The target is an ANR family transcriptional regulator from Pasteurellaceae.

Target sequence: MNECEQIKQVWKQEYDEAAEAAAKTERSGNYYQAAELWKKAKEKALNLSQKEWCKRRYQYCISWASRREK

Starting binder, a nanobody numbered sequentially along its chain: EVQLVESGGRLVRTGGSLRLSCAASGFTFSDYTMGWFRQAPGKEREVVAAIRGSDGSATHASFVKGRFTISRDNAKNTVYLQMNSLKPEDTAVYYCAANSYTEDGDLLDFKYWGQGTQVTVSS

Folding the sequences together gives this model.
């Protein structure tokens, strides 16, 4: 595996871990913390599709968190 | 127009240190992944390090083993490569490169390249 592929694997793993942590927290209903984790996952996105996915999950979590405060 | 201009390459002794700079213009610098590559005579160009625009996180090739550090200064639109404990095998032309996000997700498929700066490490 050349050095480019090694770097790509590191960044892919960072995204996968960040997105998994966000998704797990969201499934537990902890929407405030899940929203923060989706923001962090977006910073690790490798492409525009992953970036948009994280943005949509962030918005979903913020919407639910806002409702719970009413 | 995108421009990348490297500077700082010179002759140094084994064990010495050198800092390369790359001035960038023509794009929103903070949105771009920056990288340093090198090419020795008769060899393929190889990645040395890359640094994300989104959060400034960096990754380095295994052969530098903490000797080199990539960094960026978004206020100055500049990326750096700090090279310590230089060895003769580090002799190469060093290139600055830039890429933004792509639809296929390859952040290391760099589209823009500088002209290079020569680093020569003597015994």
């Amino acid at each position: 595996m050349n050095e480019c592929e090694q770097i790509k694997q590191v960044w892919k793993q960072e995204y996968d871990e960040a997105a998994e942590a966000a998704a797990k927290t969201e499934r537990s209903g902890n929407y405030y913390q899940a929203a923060e984790l989706w923001k962090k996952a977006k910073e690790k996105a490798l492409n525009l599709s992953q970036k948009e996915w994280c943005k949509r999950r962030y918005q979903y979590c913020i919407s639910w968190a806002s409702r719970r405060e009413k | 127009e995108v421009q990348l201009v490297e500077s700082g390459g010179r002759l140094v002794r084994t064990g010495g240190s050198l800092r390369l700079s790359c001035a960038a213009s023509g794009f929103t610098f903070s949105d771009y992944t920056m990288g340093w590559f090198r090419q020795a005579p008769g060899k393929e160009r190889e990645v040395v390090a890359a640094i994300r625009g989104s959060d400034g996180s960096a990754t380095h090739a295994s052969f530098v083993k903490g000797r080199f550090t990539i960094s960026r200064d978004n206020a100055k639109n500049t990326v750096y490569l700090q090279m310590n404990s230089l060895k003769p095998e580090d002799t190469a032309v060093y290139y600055c490169a830039a890429n933004s996000y792509t639809e296929d997700g390859d952040l290391l498929d760099f589209k823009y390249w500088g002209q290079g700066t020569q680093v020569t490490v003597s015994s």

All structures and changes in binding described here are computed predictions, not measurements.

## Variant 1: Arg52Tyr/Leu107Asn

The binder's Arg52 in CDR2 becomes aromatic, and its Leu107 in CDR3 becomes polar. Their original contacts are unknown, because the starting design cannot be placed reliably on the target.

If these swaps are applied, predicted binding goes down. The variant cannot be placed either, so no contact explains the drop.

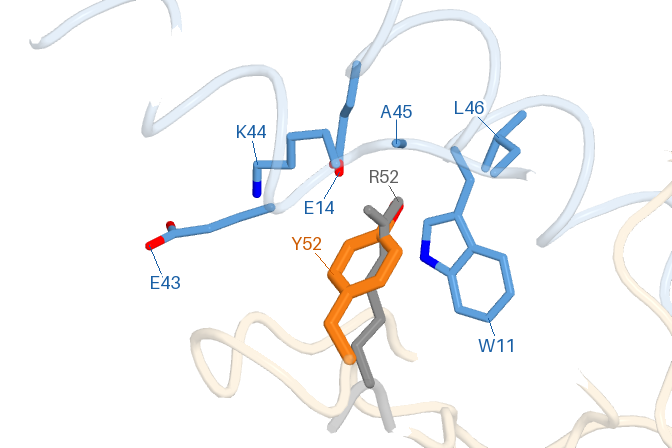
Arg52Tyr, with the old side chain in gray, the new one in orange and target residues, including Trp11, Glu14 and Lys44, in blue. These views use one predicted model apiece and draw its polar contacts as dashes; the description keeps to bonds found in a majority of the models.

## Variant 2: Tyr101Phe/Leu108Gly

In the binder's CDR3, Tyr101 loses its hydroxyl and Leu108 its whole side chain.

The pair leaves the modelled hold on the target looser than the incumbent's. The binding geometry stays unresolved, but glycine may cost the loop both hydrophobic surface and stiffness.

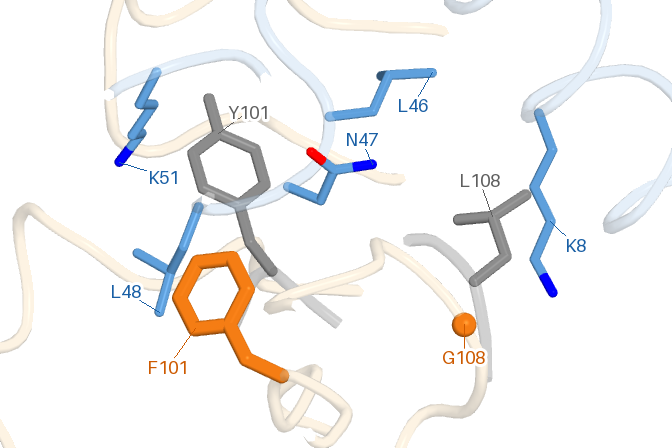
Tyr101Phe/Leu108Gly with target Lys8, Leu46 and Leu48, the old binder laid onto the new pose.

## Variant 3: Arg52Lys/Leu108Ser

Lysine keeps the positive charge at binder position 52, while serine makes position 108 small and polar.

Predicted binding goes down here, again without a dependable structure. Both variants that remove Leu108 have lost ground, though each carries a second swap.

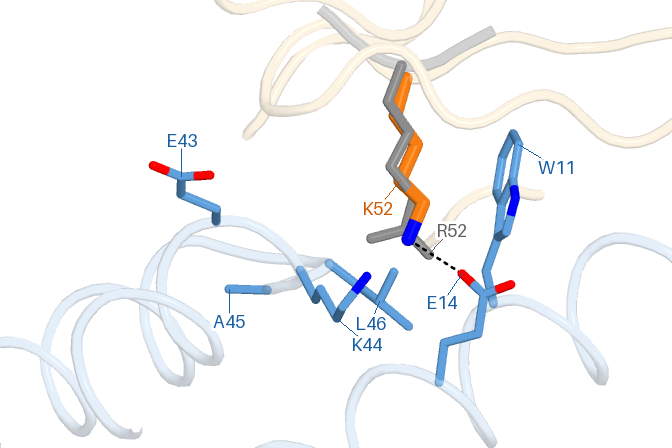
Arg52Lys with target Trp11, Glu14 and Lys44.

## Variant 4: Arg52Val/Tyr101Leu

Smaller, aliphatic side chains replace the binder's Arg52 and Tyr101.

By the model's reckoning, this variant is about as good a binder as the incumbent, and it is not kept. It does take up a defined position, with Val52 against target Trp11 and Leu101 against target Leu46, Asn47 and Leu48. These contacts point to hydrophobic surface that a binder could cover.

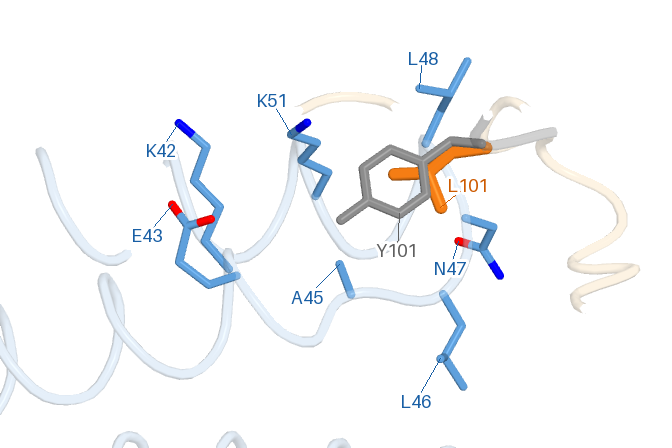
Tyr101Leu with target Leu46, Asn47 and Leu48.

## Variant 5: Arg52Ser/Ser54Asn

The binder's CDR2 trades the long, charged Arg52 for a serine and gains an amide at position 54.

This yields a binder expected to grip the target less firmly than the incumbent. There are no trustworthy contacts to say why.

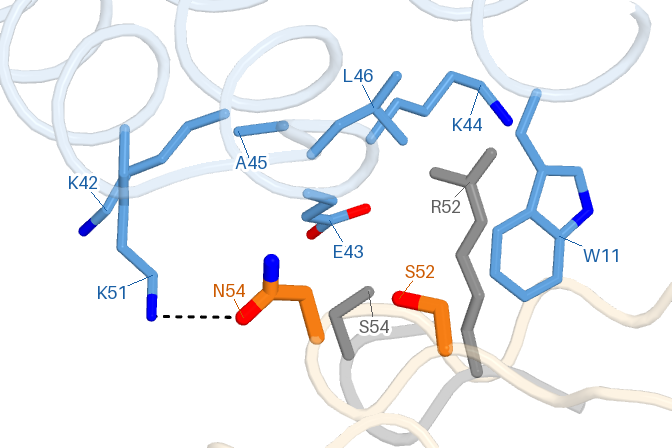
Arg52Ser/Ser54Asn with target Trp11, Glu43 and Lys44.

## Variant 6: Arg52Asp/Gly105Ile

One swap reverses the charge at binder position 52, and the other puts a branched side chain on the flexible Gly105 in CDR3.

If both are applied, computed binding falls. With no settled orientation on the target, the effects of charge and loop shape cannot be told apart.

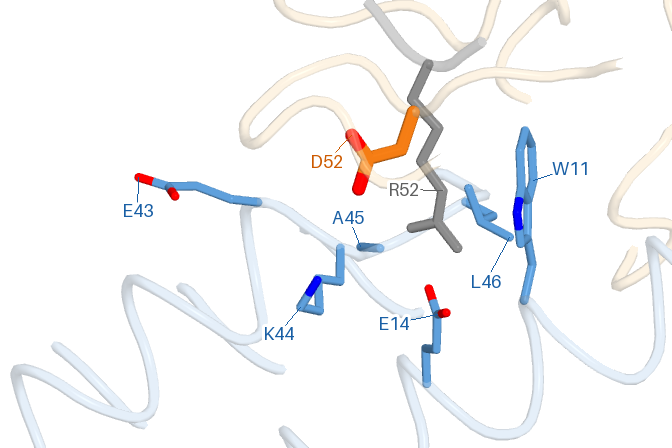
Arg52Asp with target Trp11, Glu14 and Glu43.

## Variant 7: Ser54Tyr/Gly105Leu

Two small binder residues, one each in CDR2 and CDR3, become bulky.

The swaps leave the predicted hold about as it was, and the placement remains uncertain. The starting design is still the incumbent.

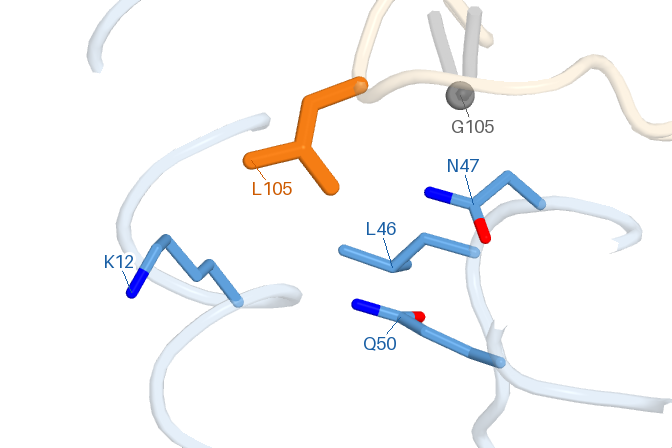
Gly105Leu with target Lys12, Leu46, Asn47 and Gln50.

## Variant 8: Thr59Leu/Asp106Phe

Hydrophobic side chains replace the binder's polar Thr59 in CDR2 and acidic Asp106 in CDR3.

Predicted binding goes up, and this variant becomes the incumbent. The complex is now defined: Leu59 rests against target Ile7, Val10 and Trp11, while Phe106 meets target Lys8 and Leu46. Leucine suits that hydrophobic helix face, and a phenyl ring can lie along both a leucine and the carbon stem of a lysine. Burying nonpolar surface probably helps, though neither swap is tested alone.

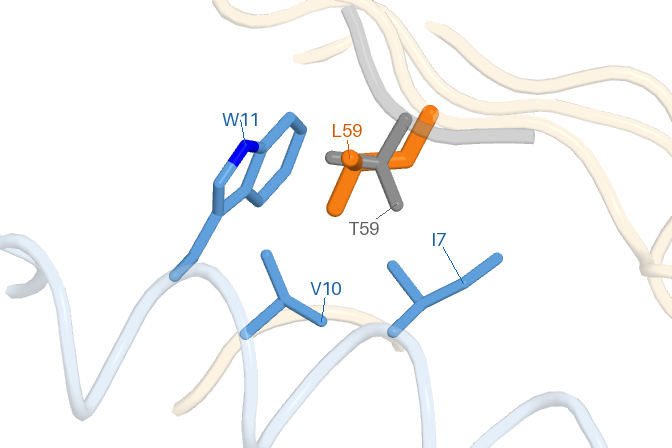
Thr59Leu with target Ile7, Val10 and Trp11.

## Variant 9: Leu59Trp/Leu107Ile

The binder's Leu59, which touches target Ile7, Val10 and Trp11, grows into a tryptophan. Its Leu107, next to target Trp11 and Leu46, changes only its branching.

In the model, the variant binds about as well as the incumbent, which stays. Trp59 touches target Glu3, Ile7 and Trp11, while Ile107 lies against target Leu46 and forms a backbone-to-backbone hydrogen bond with it. Binder Arg52 gains a hydrogen bond to the backbone of target Lys44. However, binder Ala50 and Ser57 lose touch with target Trp11, and binder Glu103 with target Ser49, so gains and losses may cancel.

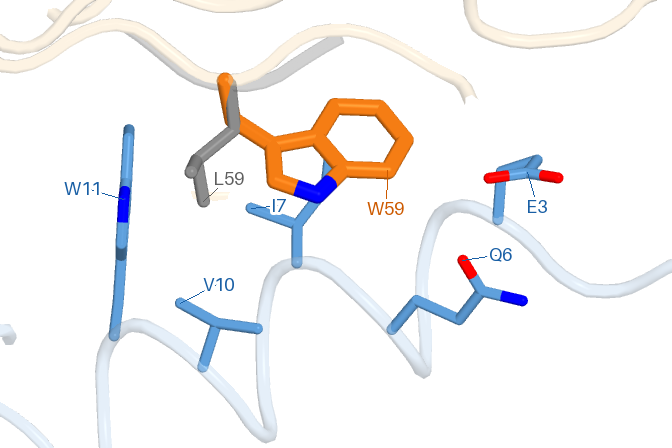
Leu59Trp with target Glu3, Ile7 and Trp11.

## Variant 10: Ala50Trp/Asp55Asn

The binder's Ala50, tucked against target Trp11, gains a large ring. Its Asp55, which forms a salt bridge with target Lys44, loses its charge.

The resulting binder is predicted to grip far less firmly than the incumbent. It no longer docks in a definite way, perhaps because the ring crowds target Trp11, the salt bridge is gone, or both.

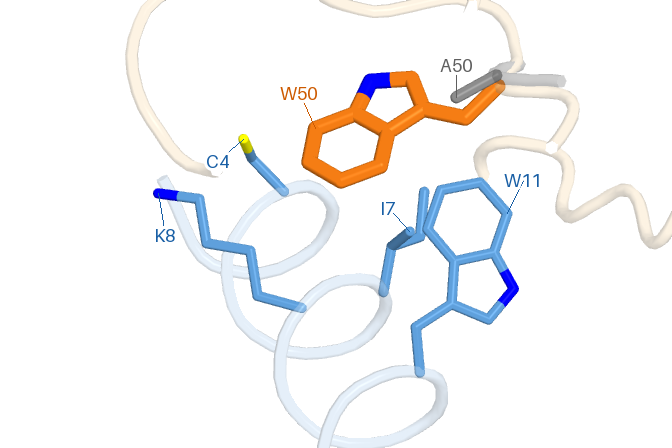
Ala50Trp with target Cys4, Ile7, Lys8 and Trp11.

## Variant 11: Arg52Ser/Thr102Ala

Both swaps shorten binder side chains. Arg52 lies against target Trp11 and the like-charged Lys44, and forms a salt bridge with target Glu14. Thr102 shares a backbone hydrogen bond with target Leu48.

If the pair is applied, predicted binding drops steeply, and the placement becomes unreliable. Alanine can still make a backbone bond, whereas serine offers neither arginine's reach nor its charge, so position 52 is the likelier cause.

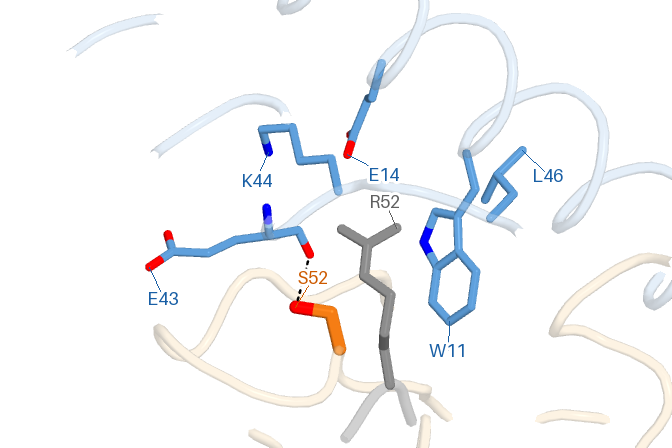
Arg52Ser with target Trp11, Glu14 and Lys44.

## Variant 12: Leu59Thr/Leu107Ile

The binder's Leu59, on target Ile7, Val10 and Trp11, returns to threonine. Its Leu107, on target Trp11 and Leu46, again becomes isoleucine.

These swaps leave the modelled hold tighter, and both are carried forward. Thr59 stays against target Ile7 and Trp11 and adds a hydrogen bond to the tryptophan. Ile107 keeps both of leucine's partners and pairs its backbone with that of target Leu46. Binder Ser57 moves its hydrogen bond from target Trp11 to Lys44, while binder Thr102 and Glu103 lose theirs to target Leu48 and Ser49.

Ile107 brings no net gain beside Trp59 in variant 9, so threonine appears the better companion. It may suit this spot by offering both a methyl for the hydrophobic face and a hydroxyl for hydrogen bonding.

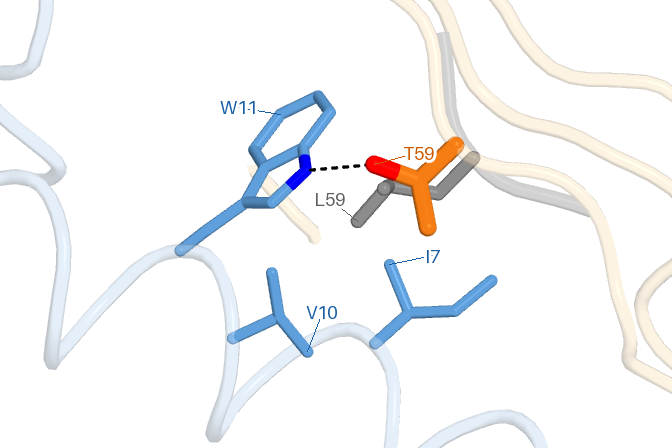
Leu59Thr with target Ile7, Val10 and Trp11.

## Variant 13: Thr59Met/Leu108Tyr

Methionine replaces the binder's Thr59, which touches target Ile7 and hydrogen-bonds to Trp11. Tyrosine replaces its Leu108, which sits among target Ile7, Lys8 and Trp11.

Predicted binding goes down sharply, and no clear interface remains. The threonine hydroxyl is gone, and two larger side chains may overfill the space along the target helix.

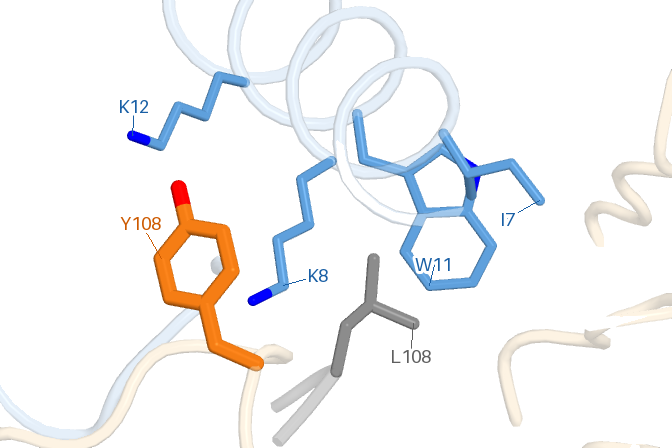
Leu108Tyr with target Ile7, Lys8 and Trp11, the variant laid onto the earlier design's pose.

## Variant 14: Arg52Trp/Tyr101Val

The binder's Arg52, in contact with target Trp11, Glu14 and Lys44, becomes tryptophan. Its Tyr101, against target Asn47 and Lys51, shrinks to valine.

By the model's reckoning, this is a much weaker binder than the incumbent, with no dependable placement. Tryptophan cannot form the salt bridge to target Glu14, and valine may be too short to replace tyrosine's contacts.

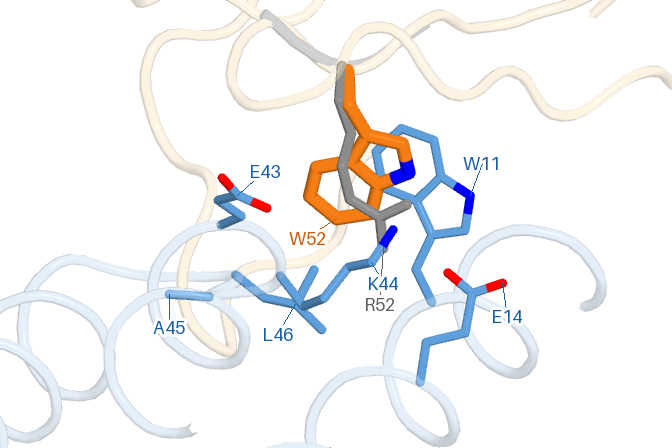
Arg52Trp with target Trp11, Glu14 and Lys44, the variant laid onto the earlier design's pose.

## Variant 15: Tyr101Val/Ile107Leu

Valine again replaces the binder's Tyr101 beside target Asn47 and Lys51. Its Ile107, which touches target Trp11 and bonds to the Leu46 backbone, reverts to leucine.

This yields a far weaker predicted grip than the incumbent's, and the geometry is again uncertain. Leu107 is compatible with a defined complex in variant 8, so suspicion falls on Val101, although the reversion may also cost the backbone bond.

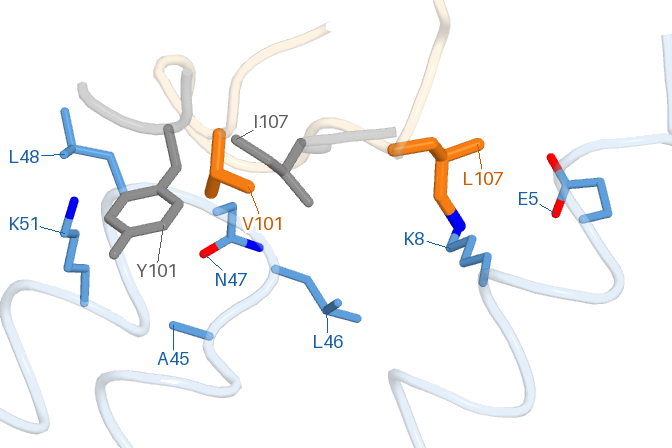
Tyr101Val/Ile107Leu with target Leu46, Asn47, Leu48 and Lys51.

## Variant 16: Ser54Thr/Tyr101Arg

The binder's Ser54, which touches target Glu43 and hydrogen-bonds to its backbone, gains a methyl. Its Tyr101, next to target Asn47 and Lys51, becomes arginine.

If these swaps are made, computed binding falls a long way, and no contacts can be trusted. Arginine may be repelled by target Lys51, and the methyl may disturb a close fit at target Glu43.

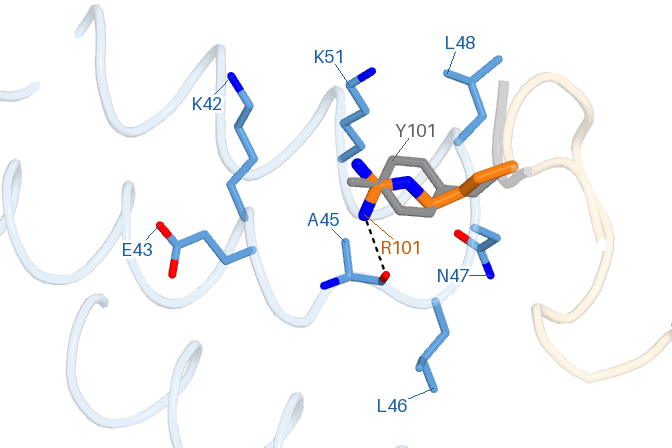
Tyr101Arg with target Asn47, Leu48 and Lys51.

## Variant 17: Tyr101Lys/Leu108Arg

Positive charges replace the binder's Tyr101, on target Asn47 and Lys51, and its Leu108, on target Ile7, Lys8 and Trp11.

The pair leaves the predicted hold far looser than the incumbent's, with no settled binding mode. Each charge would land near a target lysine and beside hydrophobic residues, so repulsion and the cost of shedding water are plausible causes.

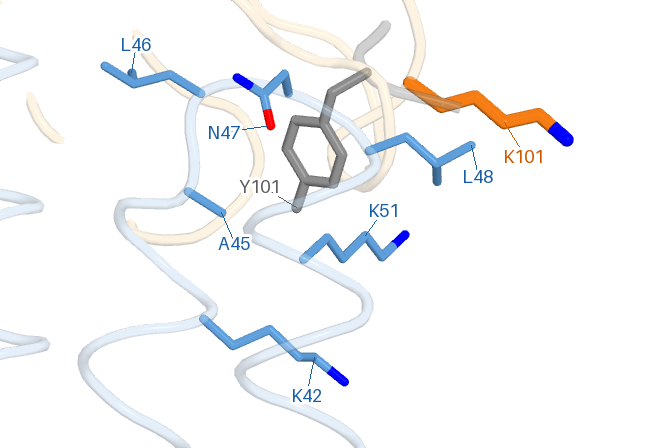
Tyr101Lys with target Asn47, Leu48 and Lys51, the variant laid onto the earlier design's pose.

## Variant 18: Tyr101Ile/Asp104Ser

Isoleucine replaces the binder's Tyr101 against target Asn47 and Lys51. Serine replaces its Asp104, which only grazes target Leu48.

Predicted binding goes up, and both swaps join the incumbent. Ile101 keeps tyrosine's partners and adds target Leu48, while Ser104 makes no lasting contact. The gain comes despite the loss of a salt bridge between binder Asp109 and target Lys8. One carbon larger than valine, isoleucine may fit this hydrophobic spot better, but an indirect effect of Ser104 on the loop cannot be excluded.

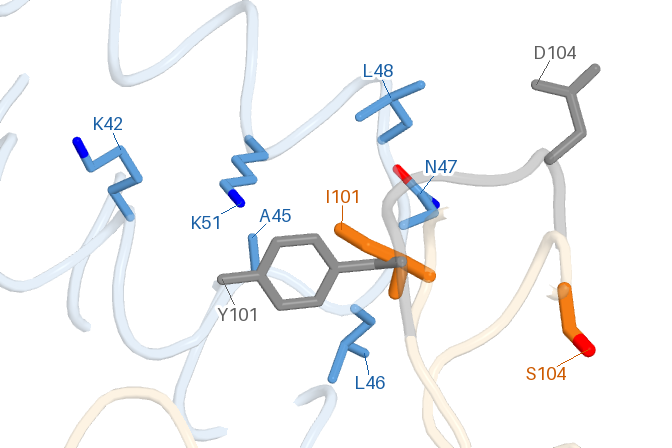
Tyr101Ile/Asp104Ser with target Asn47, Leu48 and Lys51.

## Variant 19: Arg52Val/Phe106Tyr

Valine replaces the binder's Arg52, which touches target Trp11 and Lys44 and pairs with Glu14. The binder's Phe106, against target Lys8 and Leu46, gains a hydroxyl.

The model rates this variant a much weaker binder than the incumbent and cannot place it reliably. Losing the salt bridge or burying the hydroxyl could be responsible. Val52 appears without a net penalty in variant 4, so any cost it carries may depend on the surrounding interface.

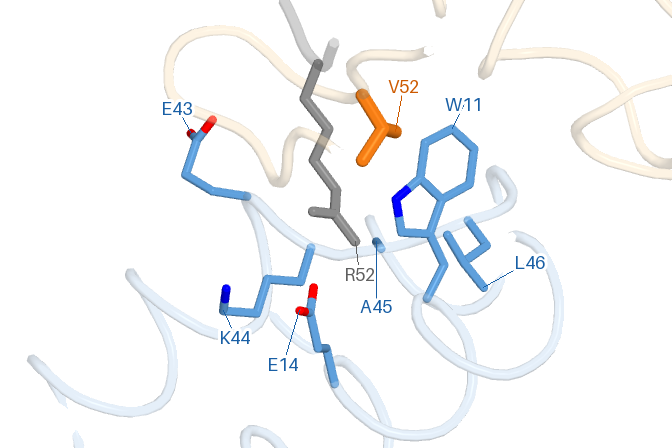
Arg52Val with target Trp11, Glu14 and Lys44.

## What the target wants from a binder

The best design is variant 18, which carries Tyr101Ile/Asp104Ser/Asp106Phe/Leu107Ile relative to the start. It is predicted to bind far better than the starting nanobody, and its interface is modelled with moderate confidence.

Final sequence: EVQLVESGGRLVRTGGSLRLSCAASGFTFSDYTMGWFRQAPGKEREVVAAIRGSDGSATHASFVKGRFTISRDNAKNTVYLQMNSLKPEDTAVYYCAANSITESGFILDFKYWGQGTQVTVSS

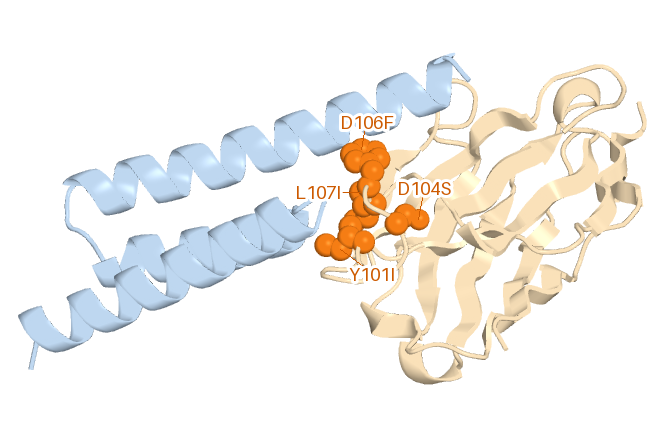
The final complex, with the target in pale blue, the binder in pale orange and the side chains that differ from the start as orange spheres.

The predictions favor a hydrophobic CDR3 that covers the target's helix face at Ile7, Lys8 and Trp11 and its stretch from Leu46 to Lys51. The binder's Ile101, Phe106, Ile107 and Leu108 provide that cover, and Ile107 adds a backbone hydrogen bond to target Leu46.

Around target Trp11, they favor small binder side chains, namely Ala50 and a hydrogen-bonding Thr59, with Thr33 alongside. The rest of the CDR2 contact is largely polar. Binder Arg52 and Asp55 form salt bridges with target Glu14 and Lys44, and binder Ser54 and Ser57 hydrogen-bond to target Glu43 and Lys44. Framework residues Val47, Ala61, Ser62 and Phe63 meet target Glu3 but are untested.

Because the swaps come in pairs, what to avoid is an inference. The predictions disfavor removing the binder's Arg52 from the established interface, adding bulk at position 50, putting valine or a positive charge at 101, adding a hydroxyl to Phe106, and replacing Leu108 with a tiny, polar, aromatic or charged residue.